Side-chain replacements in a minibinder against dUTP diphosphatase

The target was dUTP diphosphatase.

Target sequence: MKLKIKKLSQNAVIPSYAHPGDAGMDLRSSVDVTIKKGEWVGVPTGVAMEIPDGYVGLIWDKSGLSIKNGLKTLGGVVDAGYRGEVKVGIVNLSNEDYALQAGDKVAQMLIQKVEQPVVEEVDELSDTSRGTGGFGSTGK

Starting binder sequence: GRERMEVLELIAAVVEAAQRKSASGEISDRQYDQAIRVQNMLILRAGRVLKNFEGEEQDRGFRRVARLLRRLLRKVENGEEVSDADAQN

Structure prediction before any mutation:
Amino acid sequence: MKLKIKKLSQNAVIPSYAHPGDAGMDLRSSVDVTIKKGEWVGVPTGVAMEIPDGYVGLIWDKSGLSIKNGLKTLGGVVDAGYRGEVKVGIVNLSNEDYALQAGDKVAQMLIQKVEQPVVEEVDELSDTSRGTGGFGSTGK
Amino acid sequence: GRERMEVLELIAAVVEAAQRKSASGEISDRQYDQAIRVQNMLILRAGRVLKNFEGEEQDRGFRRVARLLRRLLRKVENGEEVSDADAQN
């Protein structure tokens, strides 16, 4: 499986896995930005990506910023059809303004397989050992 | 202080529990997404507490967020349904 990634700005860093076997690839800021105490910023990564059908991108708070500085990454889902810039929400829960620099790691992204079942409306559901959530008649 | 630090610790605990439960299949992808959605609402609320209040009012705000995060953590650990109402008082 290949993940096609397009740079949208010259400061963008192509996401990469830091170590063999890592579940997530690093997402990095494409900008310098100050995140004021108690506020949040949607940090542009400067990349867009083509996530394969049947997969999603999960944004996880694995930047190290939360441990050292009290910055928290807002989790999110990037759908397979999204072709816009990936942005990462960062909330500053420290007592100081934080100067984020271009190239700083702001999140990890996991590419994960997902199920999309066909939805079927029915008049009845099968019986279960848990109770009467659905039942059929005797056909009278 | 102490109240803000507890909020930070609880956020980390919710993320860890949600990731672990999702990886084991104990919660569905939908349950995971909803837990993260509610956590994001609480994280943003914590930011507003920090920005808009000081002193005892700020501490009360963080204690309220911590209470909601503890409820969220319990629901994630127990496989209970999470809804947007879990981000409310």

All structures and effects on binding were computed rather than measured, each outcome reflecting how a predicted interface was judged.

Step 1. D33R and predicted binding to the target. Direction: upward. On the binder's second helix, D33 had rested against target V77. Arginine kept that contact and added a salt bridge to target D79. Bringing a positive charge to an acidic part of the target, in place of a negative one, was the likely benefit. This variant became the working design.

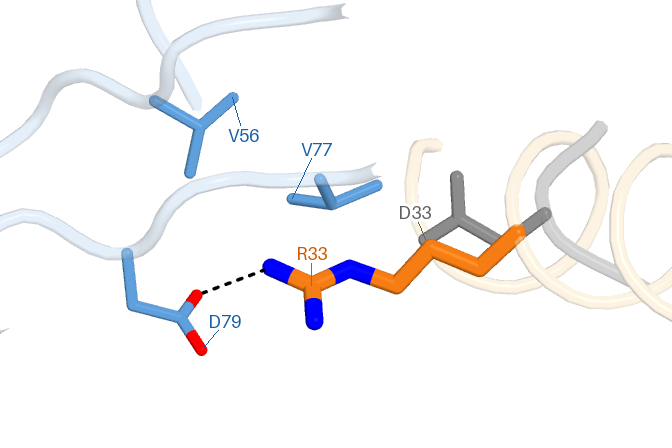
D33R with target V56, V77 and D79, showing the old side chain in gray, the new one in orange and the target's residues in blue. Only one of the repeated predictions is pictured each time, with dashes for its possible hydrogen bonds; only those that persist from model to model count as bonds in the text.

Step 2. By the model's reckoning, the R4T+K51R variant was a weaker binder than the working design. R4, on the binder's first helix, had hydrogen-bonded to the backbone of target L93, which the shorter threonine hardly reached. On the second helix, K51 had formed a salt bridge with target E39. Arginine still lay against E39 but exchanged the bridge for a hydrogen bond to the backbone of target G38. Either loss could have mattered, and neither replacement was kept.

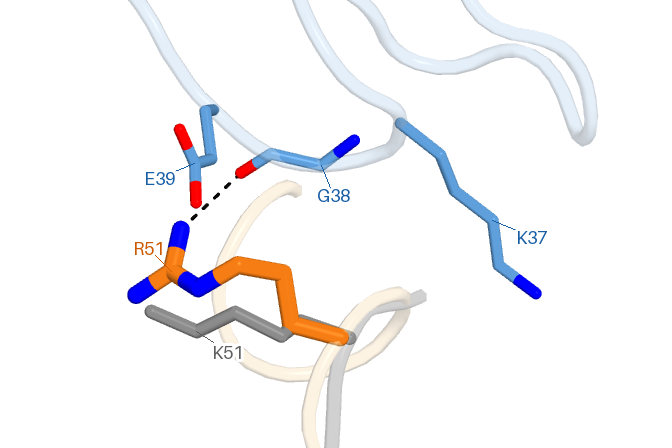
K51R with target K37, G38 and E39.

Step 3. When the binder took on I11L+V15E, the predicted result was an improvement in binding. Both positions lay on the first helix. Leucine leaned on target K72 as isoleucine had. V15 had simply touched target D61, whereas glutamate hydrogen-bonded to its backbone and formed a salt bridge with target K72.

These bonds plausibly outweighed the nearby negative charge of D61, although the two replacements were not tested separately. Binder K51 also lost its bridge to target E39, which suggested that this pairing was dispensable. Both replacements joined D33R in the working design.

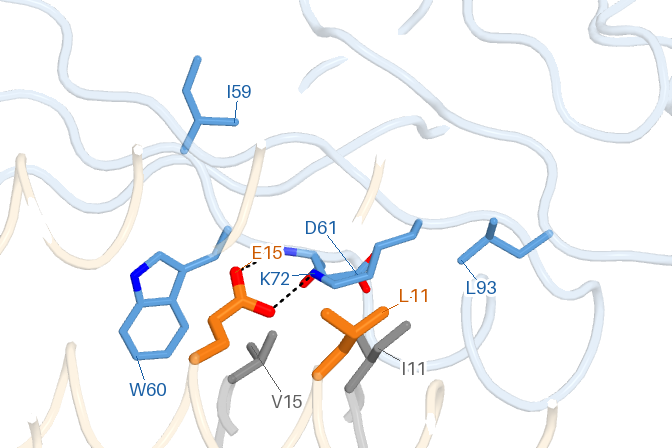
I11L+V15E with target I59, W60, D61, K72 and L93.

Step 4. With R33P+I43Y, the computed affinity of the binder for the target fell sharply. Proline stayed against target V77 but gave up the salt bridge to D79, and it may have strained the second helix because it lacks a backbone hydrogen-bond donor. Farther along that helix, I43 had contacted target K72, L74 and V91. Tyrosine left V91 and bonded to the backbone of target T73, while the bridge from binder E15 to target K72 disappeared. The damage could not be assigned to one replacement, and both were dropped.

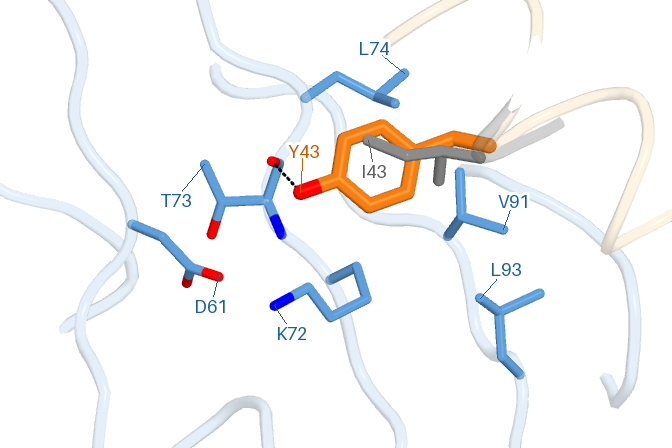
I43Y with target K72, T73, L74 and V91.

Step 5. Carrying R4M+G47L, the binder was predicted to bind the target far less readily. Methionine touched target L93 but could not supply arginine's hydrogen bond. G47, on the second helix, had only grazed target G38, V91 and L93, and leucine pressed against these and E39. Meanwhile binder L44 lost target W40 and L74, and binder L8 lost target L93. Bulk at position 47 may have propped the surfaces apart, though it was not tested alone. The working design was unchanged.

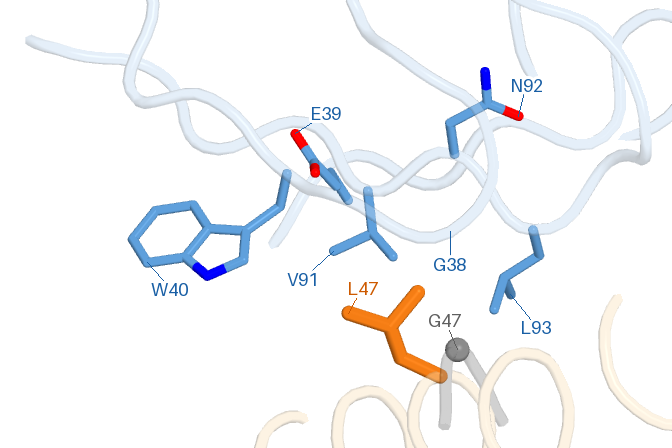
G47L with target G38, E39, W40, V91 and L93.

Step 6. The binder was modified through I43A, and its modelled affinity for the target rose. Isoleucine had sat against target K72, L74 and V91, which alanine scarcely reached. Elsewhere, binder L8 gained contact with target G70, and binder L44 with target V91. A smaller side chain probably let the neighboring residues settle more comfortably onto the target. I43A was carried forward with D33R+I11L+V15E.

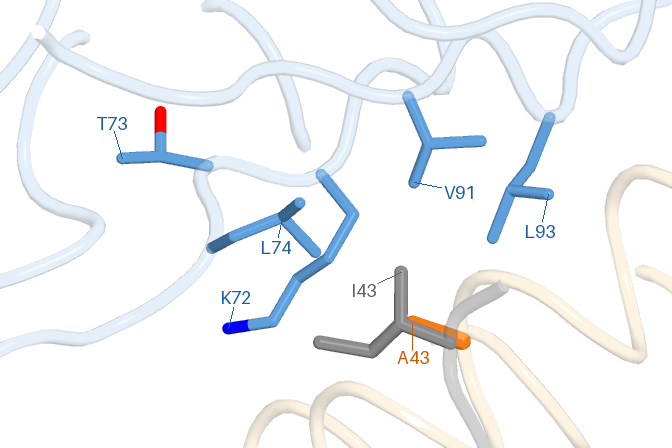
I43A with target K72, T73, L74, V91 and L93.

Step 7. Q58A and predicted binding to the target. Direction: essentially none. Position 58 lay on the binder's third helix, where neither glutamine nor alanine made lasting contact with the target. A new contact between binder K51 and target G38 brought no evident benefit, and the working design kept Q58.

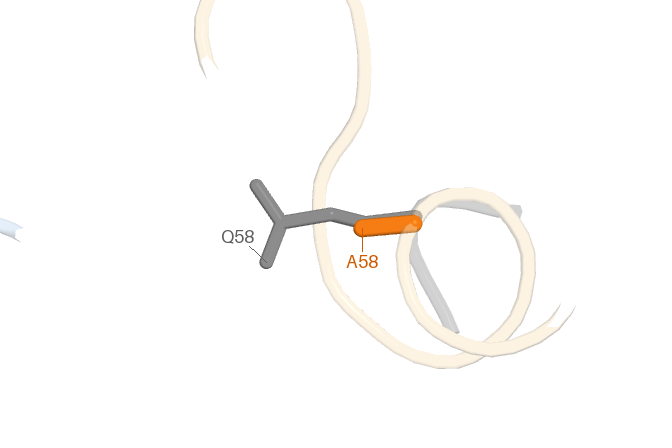
Q58A, with no target residue near enough to be drawn.

Step 8. As the model judged it, the A23P+G47N variant was a much weaker binder than the working design. A23 had only brushed target Q112, while proline met target W60. Asparagine at 47 lay against target G38 and V91 and hydrogen-bonded to the backbones of G38 and N92. However, binder Y32, L44 and L50 lost their respective contacts with target V77, V91 and S94. Proline may have distorted the first helix, or a side chain at 47 may have crowded the interface, as suspected in step 5. The pair was set aside.

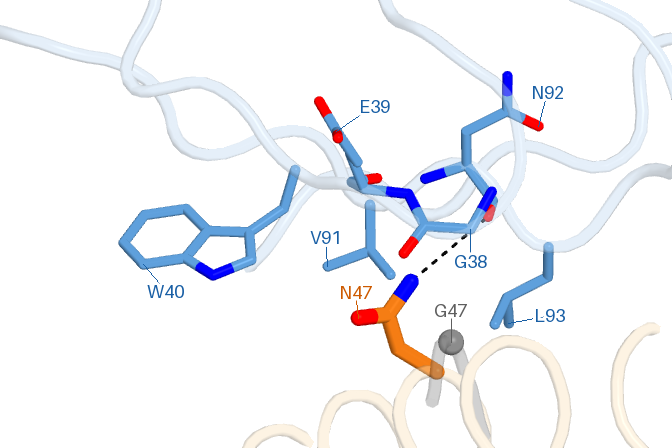
G47N with target G38, V91, N92 and L93.

Step 9. Giving the binder A43S resulted in no appreciable change in predicted binding. Like alanine, serine only skimmed target K72, L74, V91 and L93. The position seemed to tolerate a hydroxyl group on a side chain this small. Alanine stayed in the working design.

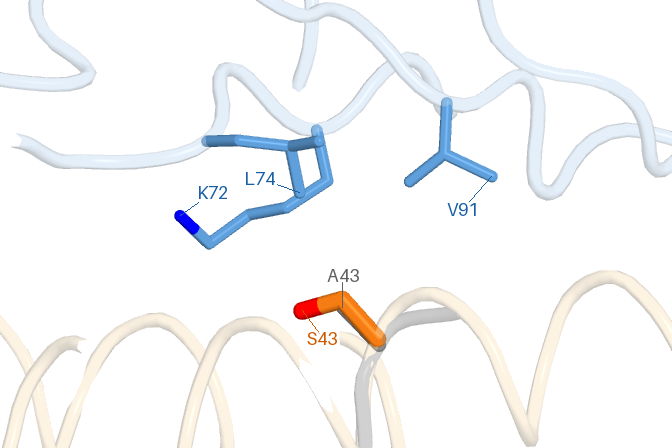
A43S with target K72, L74 and V91.

Step 10. With E15Y, the binder's expected affinity for the target fell. Tyrosine spread over target W60, D61, K72 and G75 and hydrogen-bonded to the backbones of I59 and G75. It gave up glutamate's salt bridge to target K72 and the bond to the D61 backbone. The broader contact apparently did not make up for those interactions, and E15 was retained.

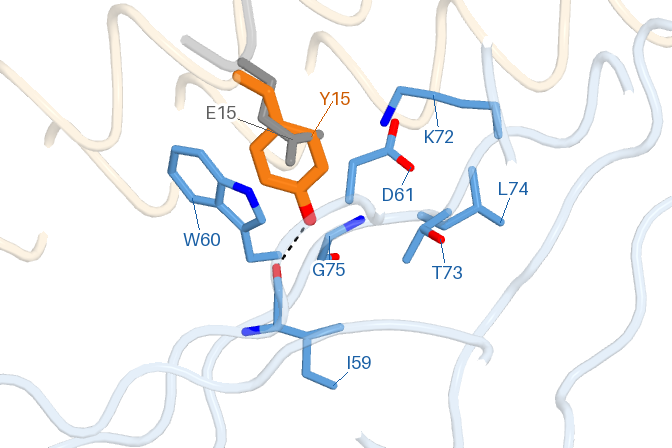
E15Y with target I59, W60, D61, K72 and G75.

Step 11. Bearing L8F+A46D, the binder bound the target much less readily in the prediction. On the first helix, L8 had touched target G70 and L93, but phenylalanine held only G70. On the second, A46 had rested on target L93, and aspartate made little contact with it. Binder L50 also lost target G38. Both replacements thus withdrew nonpolar contact from L93, and a charge beside that leucine may have added to the cost. Neither was kept.

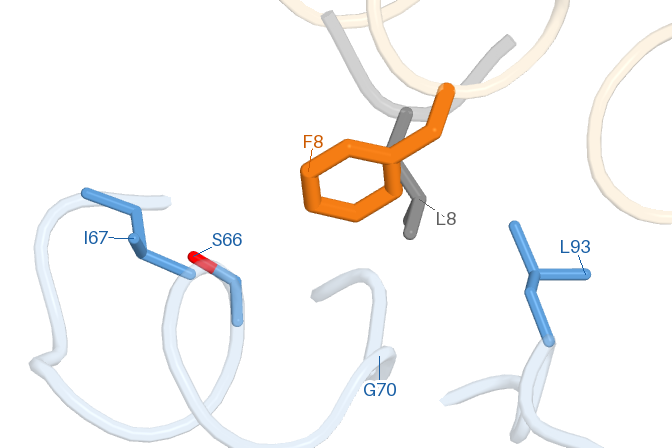
L8F with target S66, I67, G70 and L93.

Step 12. The binder was altered through A23S+L44R, and its computed affinity held about steady. Serine, like alanine, made only glancing contact with target Q112. On the second helix, L44 had lain against target W40 and V91, and arginine lay against W40 and L74. The long hydrocarbon stem of arginine may have stood in for leucine. The working design remained as it was.

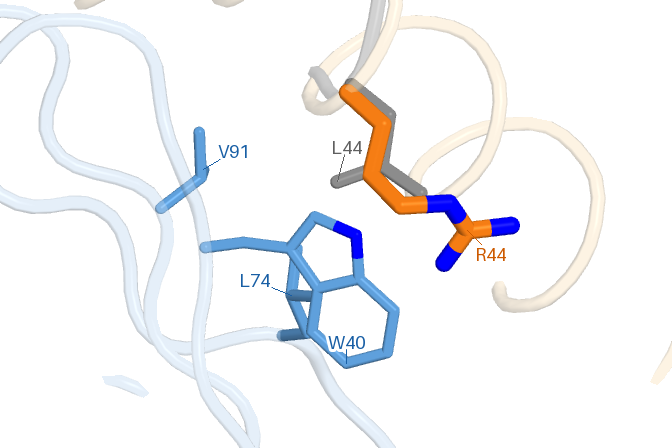
L44R with target W40, L74 and V91.

Step 13. Q39L and modelled binding to the target. Direction: none to speak of. Q39, on the binder's second helix, had been at the edge of contact with target K72, and leucine found no consistent partner. There seemed to be little to gain or lose, and the replacement was not adopted.

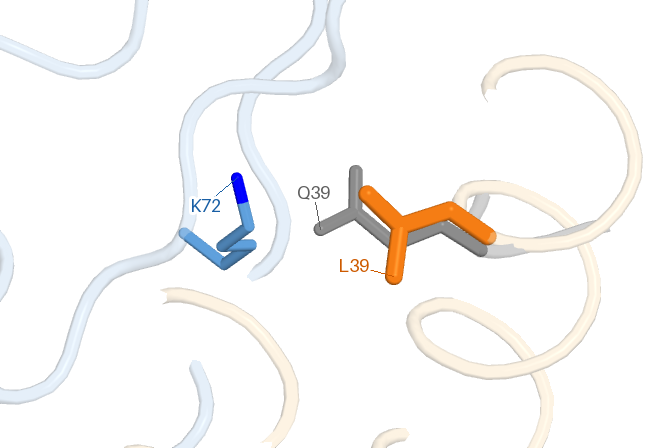
Q39L with target K72.

Step 14. By the model's estimate, the A43F variant was a far weaker binder than the working design. Alanine had sat lightly beside target K72, L74, V91 and L93. With phenylalanine, the binder could not be placed reliably on the target, so no new contacts could be read. The ring was probably too large for a site where alanine had already outperformed isoleucine. A43 was retained.

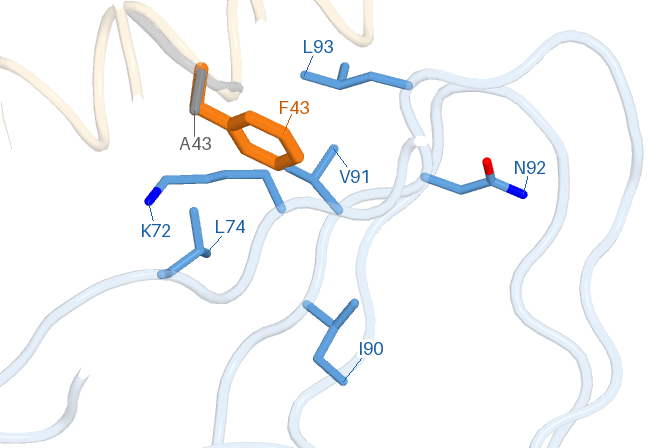
A43F laid onto the working design's pose, with target K72, L74, I90, V91, N92 and L93.

Step 15. When the binder took on Q19F+R33D, the computed result was weaker binding. On the first helix, phenylalanine kept glutamine's contact with target W60 and added L110, while binder S22 lost its hydrogen bond to target Q112. Aspartate at 33 forfeited the salt bridge to target D79 and most of the contact with V77. This reversal of step 1 was the likelier cause, leaving the effect of Q19F unresolved. Both were dropped.

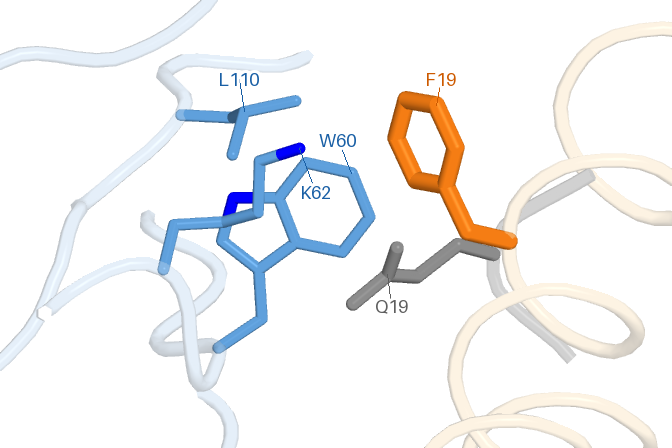
Q19F with target W60, K62 and L110.

Step 16. With E15T+A43I, predicted affinity for the target declined. Threonine hydrogen-bonded to target K72 but lacked glutamate's salt bridge and its bond to the target D61 backbone. Isoleucine regained target K72, L74 and V91, while binder L44 lost the V91 contact it had gained in step 6. The result agreed with a preference for charge at 15 and small size at 43, without separating the two. The working design did not change.

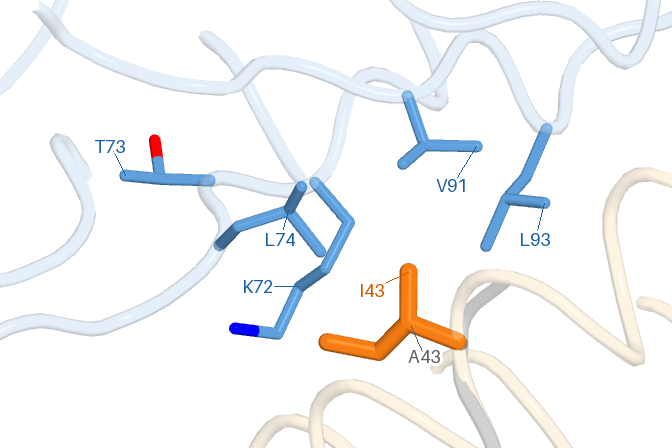
A43I with target K72, T73, L74, V91 and L93.

Step 17. Carrying A43E, the binder was expected to bind the target far less readily. No dependable bound arrangement emerged, so contacts could not explain the result. Although alanine had been near the positive target K72, its other neighbors were the nonpolar L74, V91 and L93. Glutamate was probably too large, and too costly to strip of water, in that setting. It was not kept.

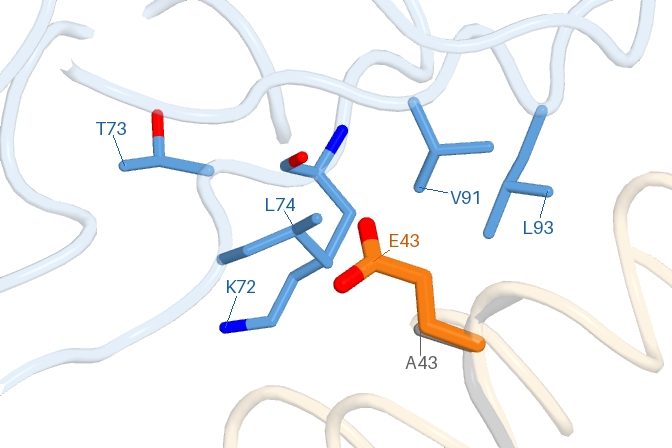
A43E laid onto the working design's pose, with target K72, T73, L74, V91 and L93.

The best design of the series carried I11L+V15E+D33R+I43A. It ranked far above the start in predicted binding, and its interface was modelled with confidence.

Final binder sequence: GRERMEVLELLAAVEEAAQRKSASGEISDRQYRQAIRVQNMLALRAGRVLKNFEGEEQDRGFRRVARLLRRLLRKVENGEEVSDADAQN

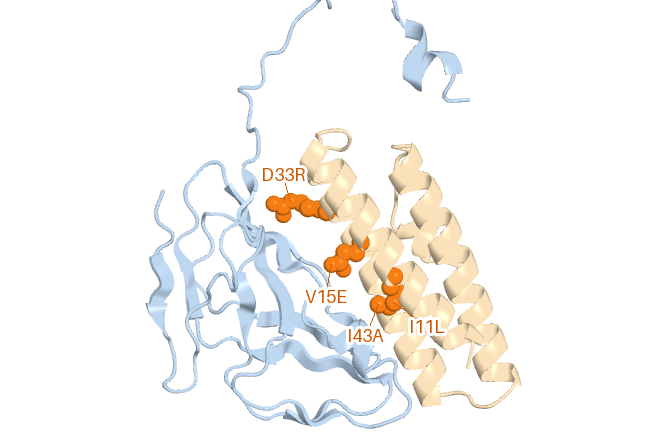
The whole final complex, with the target in pale blue, the binder in pale orange and the side chains that differ from the start as orange spheres.

The predictions favored an interface carried by the binder's first two helices, with charges matched to the target. Arginine at 33 paired with target D79, and glutamate at 15 paired with target K72 while bonding to the D61 backbone. At position 43 they favored a small, uncharged side chain, either alanine or serine, facing target L74 and V91.

Around these positions, the best design placed nonpolar L8, A46 and L50 on target L93, L11 on target K72, and L44 on target W40 and V91, though arginine also appeared acceptable at 44. Binder Q19 met target W60, Y32 covered target L58 and V77, and I36 lay on target G75. Binder R4 and N40 hydrogen-bonded to the target backbone at L93 and G75, and binder S22 bonded to target Q112. These supporting positions were changed only in pairs or not at all, so their individual needs were less certain. The replacements at 39 and 58 made little difference.

The predictions argued most directly against bulk or negative charge at 43, aspartate at 33 and tyrosine at 15. On the weaker evidence of paired replacements, they also favored keeping glycine at 47, preserving the contacts around target L93 and leaving proline out of the interface helices. Added contact was a poor guide wherever it came at the expense of a salt bridge or the fit of neighboring residues.